Tuning a Minibinder Against a Cellobiose-Specific IIB Protein

The target is the cellobiose-specific IIB component of a sugar phosphotransferase system from Clostridiaceae. Its site combines nonpolar and charged helical surfaces with nearby strands and loops.

Target sequence: MINIVLFCSTGLSTTLLVKKMEQAAKKKDLMIQVASYPESAMKKYIKEADVVLVGPQVRHALLEIKEVCDAHKVPLEAISTRDYGSMDGEKILSQALRLFSLHHPVEVSEDLQ

The binder has 79 residues and meets the site with its first and third helices.

Starting design and initial lead: PSREAQIDKLNAILKDILAELIEENKERAGGGVDSAYFRKAERLLRQVRANEGNKPRFRRYLKRLVKAVEEIERLVDAQ

Predicted starting complex, target first:
Amino acid sequence: MINIVLFCSTGLSTTLLVKKMEQAAKKKDLMIQVASYPESAMKKYIKEADVVLVGPQVRHALLEIKEVCDAHKVPLEAISTRDYGSMDGEKILSQALRLFSLHHPVEVSEDLQ
Amino acid sequence: PSREAQIDKLNAILKDILAELIEENKERAGGGVDSAYFRKAERLLRQVRANEGNKPRFRRYLKRLVKAVEEIERLVDAQ
Repeated sequence: MINIVLFCSTGLSTTLLVKKMEQAAKKKDLMIQVASYPESAMKKYIKEADVVLVGPQVRHALLEIKEVCDAHKVPLEAISTRDYGSMDGEKILSQALRLFSLHHPVEVSEDLQ
Repeated sequence: PSREAQIDKLNAILKDILAELIEENKERAGGGVDSAYFRKAERLLRQVRANEGNKPRFRRYLKRLVKAVEEIERLVDAQ
């Protein structure tokens, strides 16, 4: 199961976003786990993550989150204000999947590209 | 299913998501983005589909397709 970790504000908006991402994954028959946490929990949950997305409300902590992500070799991206504001669960799920795919190793060869 | 099998399924689903995003962004653009960007993404999509039996090639073309779709999204969002 691919583990997608969000660092967003807690509350109804974030709960709804997680549900919309889960609904989008279910429609595609994709086995994922999506969970949102406060940034104060980053050291606990980043080490368990395959990808990390950061909401606009947590952008002030982006540098700190990136340092922890780099230490655990977990890819990180910020969610745009537009996508978060529209609660576009399909687009944000797509962002997470693209991020994972871009950073997952392609076989053992050095002939990448 | 193994983790590698889960990744393969994710990448296959991502291919289909990217195909949908190409068409969605064509509608969003409404002709305001040079069609050459869409033709490039469509060529890469064909390469992804043609290489589903060759995992290293499939993953390489898939990464290129992701980047091409992200470029389209930036252009559409900026108009």

Every structure and every effect on binding described here comes from computation, not experiment. All mutations are in the binder.

1. Q: Should K55E be considered a gain-of-binding variant?

A: No, it is predicted to lose binding. Lys55, in the binder's third helix, only grazes target Glu107. Glutamate may repel that acid, but the variant has no reliable modelled placement in which to check. Lys55 stays.

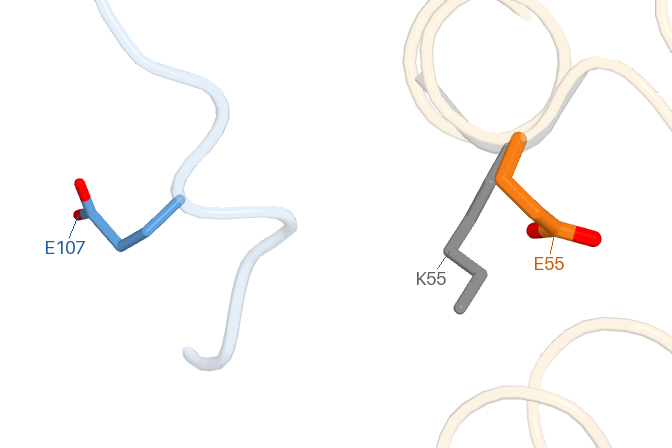
K55E beside target Glu107, with the old side chain gray, the new one orange and target residues blue. Here and below, any dashes link polar atoms that lie close in one sampled model; the discussion ignores those that don't recur across predictions.

2. Q: Relative to the current lead, is the L10W and R59N variant a tighter or a looser binder?

A: Far looser, by prediction. Binder Leu10, in the first helix, nestles among target Ile2, Leu30, Leu97 and Phe100, while binder Arg59, in the third, rests against target Val106. Tryptophan may be too bulky for that nonpolar cluster, but no dependable complex emerges and neither mutation is tested alone. Both are dropped.

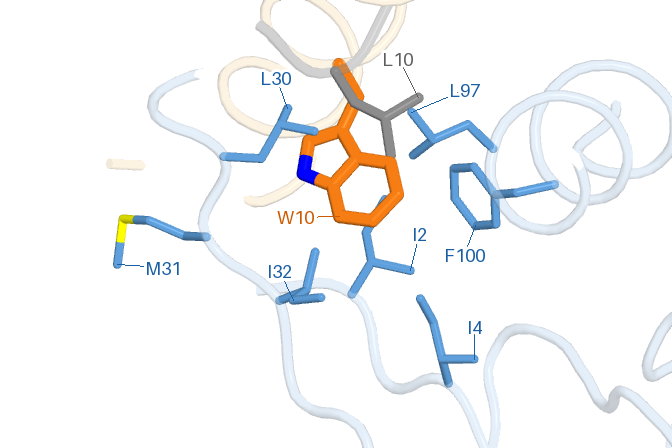
L10W among target Ile2, Leu30, Leu97 and Phe100.

3. Q: How does K9A fare against the target compared with the current lead?

A: It is predicted to fare much worse. Lys9, in the binder's first helix, lies against target Asp29, forming a salt bridge and a hydrogen bond to its backbone. The variant's placement is uncertain, but alanine's methyl group can form neither bond, which probably explains the loss. Lys9 stays.

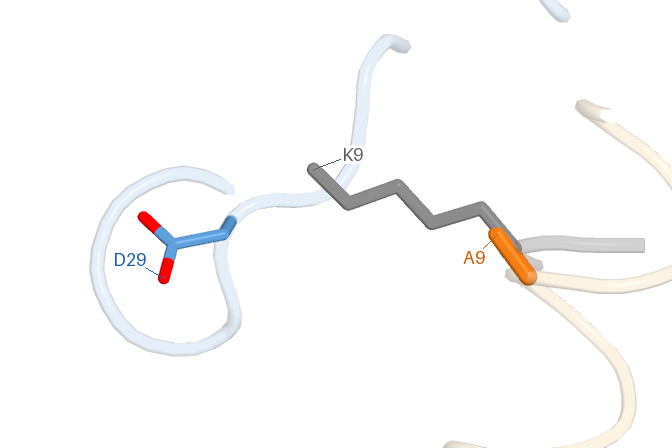
K9A beside target Asp29.

4. Q: Does N11D with L62M count as a gain of binding?

A: No, the computed loss is large. Binder Asn11, in the first helix, hydrogen-bonds to target Ser101, which binder Leu62 just brushes from the third. Aspartate removes a hydrogen-bond donor and adds a charge that may be costly to bury. Without a trustworthy structure or separate variants, the cause remains open, and both mutations are dropped.

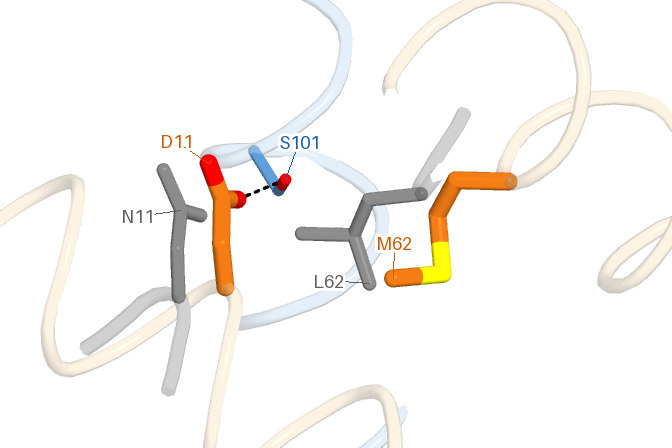
N11D and L62M around target Ser101.

5. Q: Do Q6K and I17K together make a tighter or a looser binder?

A: Much looser, in the model. On the binder's first helix, Gln6 hydrogen-bonds to the backbone of target Met1, and Ile17 leans on target Lys28. A lysine replacing Ile17 could repel that target lysine, though the variant cannot be placed reliably and Q6K may also contribute. Neither is kept.

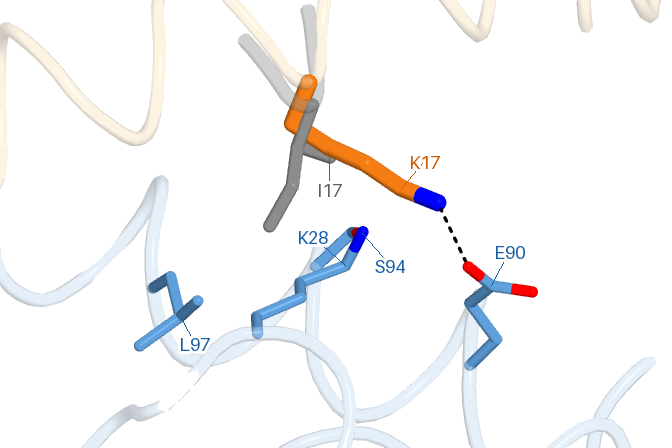
I17K near target Lys28, Glu90, Ser94 and Leu97.

6. Q: How does K9A with R64K compare with the current lead?

A: It is predicted to fare far worse, and is set aside. Arg64, in the binder's third helix, has no lasting target contact, and the variant's binding geometry is unresolved. Since K9A alone causes a large predicted loss, removing the bonds to target Asp29 is probably explanation enough.

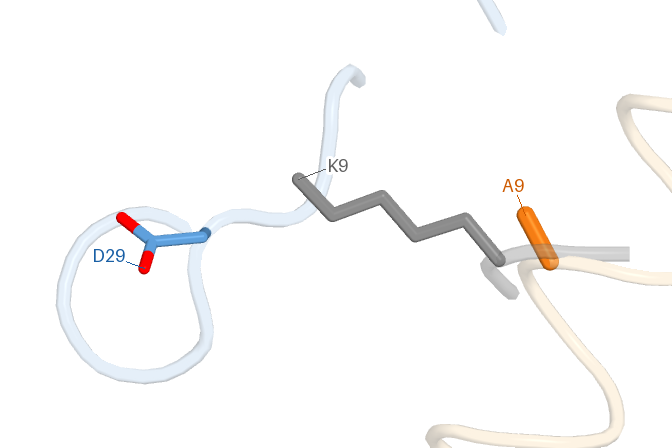
K9A and its target neighbour Asp29.

7. Q: Should L10V be considered a gain-of-binding variant?

A: Yes, it is predicted to gain binding. Valine retains leucine's contacts with target Ile2, Leu97 and Phe100 but gives up Leu30. Binder Arg3 now reaches target Phe100, while binder Gln6 loses its hydrogen bond to target Met1 and binder Lys9 sits less snugly against target Asp29. The smaller side chain may let the first helix settle differently, although the contacts alone do not explain the gain. This variant becomes the current lead.

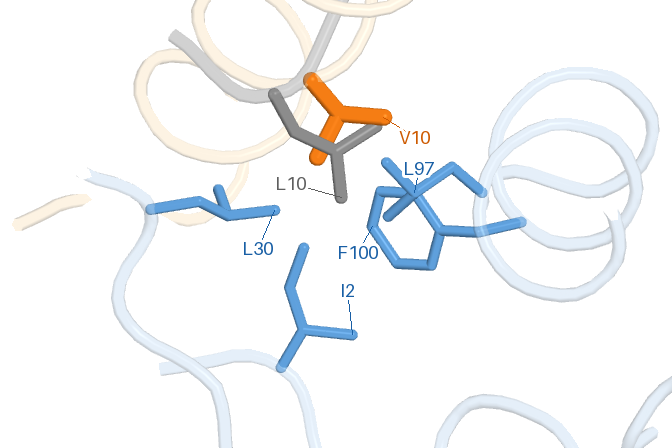
L10V among target Ile2, Leu30, Leu97 and Phe100.

8. Q: Relative to the current lead, is K63R with V66I tighter or looser?

A: Far tighter, as computed. Both positions lie in the binder's third helix. Arg63 touches target Leu102 as lysine does, while binder Ile66 spans target Arg98 and Leu102, where the lead's valine meets only Arg98. Isoleucine's extra carbon plausibly fills a gap, but the credit cannot be divided. Both mutations are carried forward.

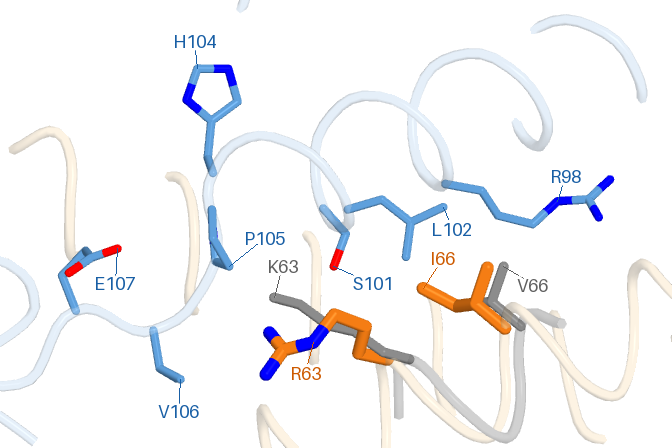
K63R and V66I facing target Arg98, Ser101, Leu102 and Val106.

9. Q: How does I66T fare against the target?

A: Much worse than the current lead, by prediction. Threonine touches the same target residues as isoleucine, Arg98 and Leu102. It is smaller and carries a hydroxyl, so it probably covers their hydrocarbon surfaces less well. The binder keeps Ile66.

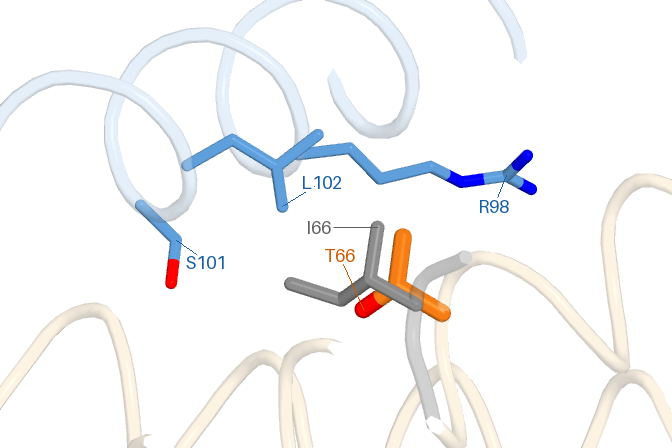
I66T beside target Arg98, Ser101 and Leu102.

10. Q: Is L14I a gain-of-binding variant?

A: No, predicted binding falls sharply. Either side chain, projecting from the binder's first helix, meets target Leu97 and Arg98, so the contacts offer no explanation. Isoleucine branches closer to the backbone and may fit this surface poorly. The binder keeps Leu14.

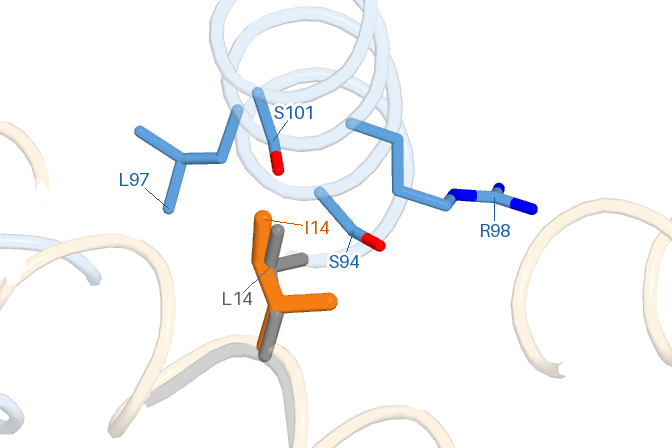
L14I near target Ser94, Leu97, Arg98 and Ser101.

11. Q: Is L21Y with K55I tighter or looser than the current lead?

A: Looser, in the model. Leu21, in the binder's first helix, only skims target Ser94 and Arg98. Tyrosine lies against Ser94 and hydrogen-bonds to it, and binder Ile17 also gains contact with that serine. Binder position 55 has no stable partner before or after. The added contacts leave the loss unexplained, and neither mutation is kept.

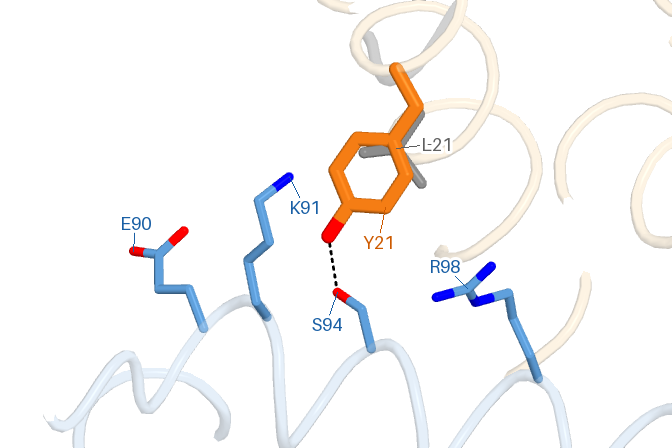
L21Y near target Glu90, Lys91, Ser94 and Arg98.

12. Q: How does I7V compare with the current lead?

A: It is expected to fare about equally. Ile7, in the binder's first helix, contacts target Phe100 and His104, whereas valine contacts target Phe100 and Val106. This patch seems to accept either branched nonpolar side chain. The current lead is unchanged.

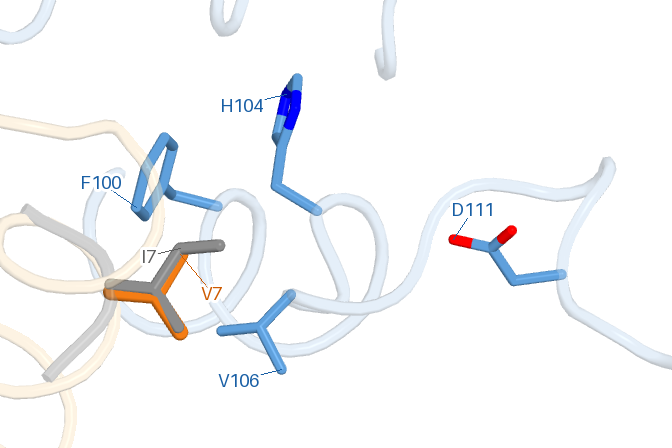
I7V beside target Phe100, His104 and Val106.

13. Q: Should R3A count as a gain of binding?

A: No, it brings a large predicted loss. Arg3, early in the binder's first helix, forms a salt bridge with target Asp50 and rests on target Phe100. Alanine holds neither. Binder Gln6 regains its hydrogen bond to target Met1, and binder Lys9 its close fit against target Asp29, but these apparently cannot compensate. The mutation is dropped.

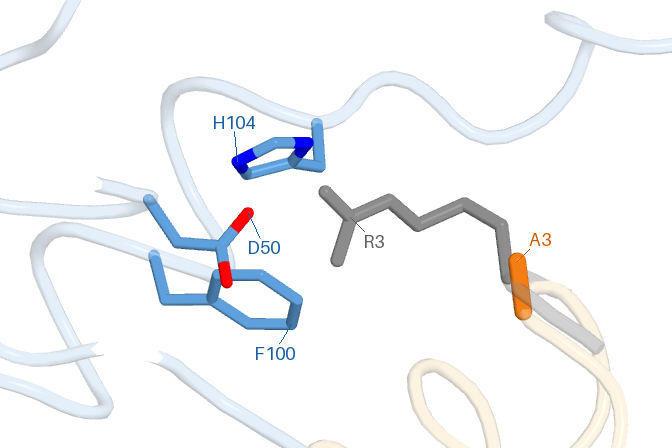
R3A near target Asp50, Phe100 and His104.

14. Q: Relative to the current lead, is R63H a tighter or a looser binder?

A: Tighter, by prediction. Histidine preserves arginine's contact with target Leu102 and also settles against target Ser101, hydrogen-bonding to both its side chain and its backbone. The compact ring probably holds its nitrogens at a suitable distance from the serine. His63 joins the current lead.

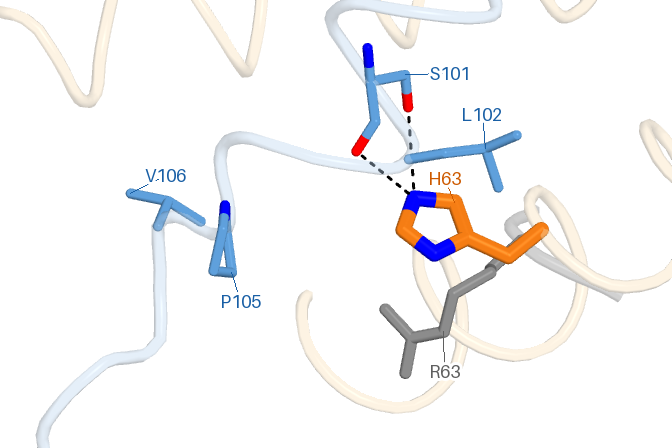
R63H beside target Ser101, Leu102, Pro105 and Val106.

15. Q: How does R3G with Q6W fare against the target?

A: Far worse than the current lead, as computed. Binder Gln6 touches target Met1, and tryptophan extends this to target Ile2 and Met31, with further contacts appearing elsewhere. Glycine, however, loses the salt bridge to target Asp50, scarcely reaches target Phe100 and tends to loosen helices. The R3A result makes the missing arginine a likely cause, though Q6W is untested alone. Both are dropped.

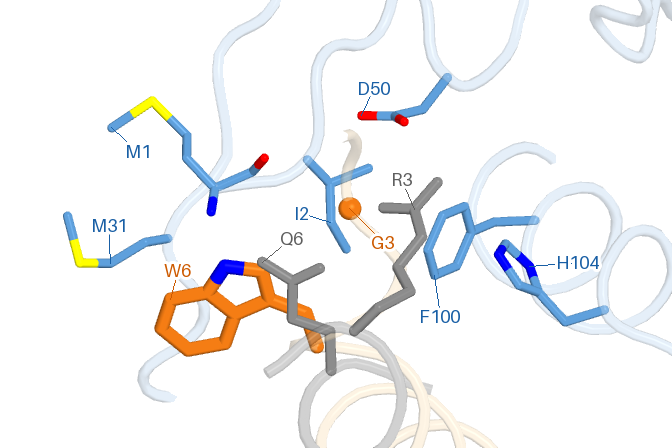
R3G and Q6W near target Met1, Ile2, Met31, Asp50 and Phe100.

16. Q: Should K9N with L14F be considered a gain-of-binding variant?

A: No, predicted binding drops steeply. Asparagine forfeits the salt bridge to target Asp29 and only grazes target Leu30. Phenylalanine keeps leucine's contacts with target Leu97 and Arg98 and adds Ser94. Among other shifts, binder Glu20 pairs with target Lys28, and binder Gln6 leaves target Met1. Both mutated positions are sensitive in earlier trials, so lost charge, altered shape or both could be responsible. Neither mutation is kept.

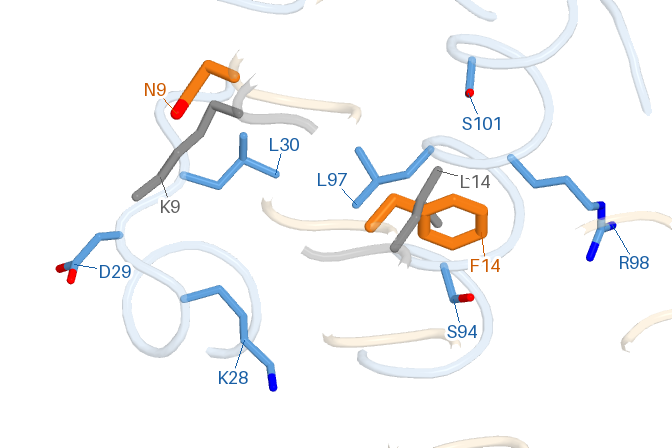
K9N and L14F near target Asp29, Leu30, Ser94, Leu97 and Arg98.

The best design overall comes from trial 14. It carries L10V, K63H and V66I relative to the start and is predicted to bind far better, with a confidently modelled interface.

Final design: PSREAQIDKVNAILKDILAELIEENKERAGGGVDSAYFRKAERLLRQVRANEGNKPRFRRYLHRLIKAVEEIERLVDAQ

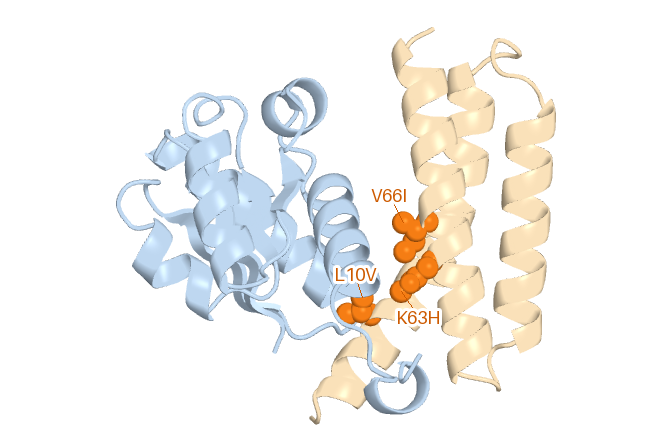
The final complex, with the target pale blue, the binder pale orange and side chains that differ from the start as orange spheres.

For this target, the predictions favor a closely fitted nonpolar centre. On the binder's first helix, that means a compact Val10 against target Leu97 and Phe100, Leu14 against target Leu97 and Arg98, and isoleucine or valine at position 7. On its third helix, they favor Ile66 across target Arg98 and Leu102.

Around that centre, they favor matched polar partners: binder Arg3 and Lys9 for target Asp50 and Asp29, and binder Asn11 and His63 for target Ser101. Binder Glu70 and Glu73 also pair with target Arg98 in the model, though no trial tests them.

The predictions argue against removing the positive side chains at binder positions 3 and 9, and against placing threonine at 66 or isoleucine at 14. Paired mutations cast less certain doubt on tryptophan at 10, aspartate at 11 and lysine at 17. Extra contacts from a larger aromatic side chain are no guarantee of better predicted binding.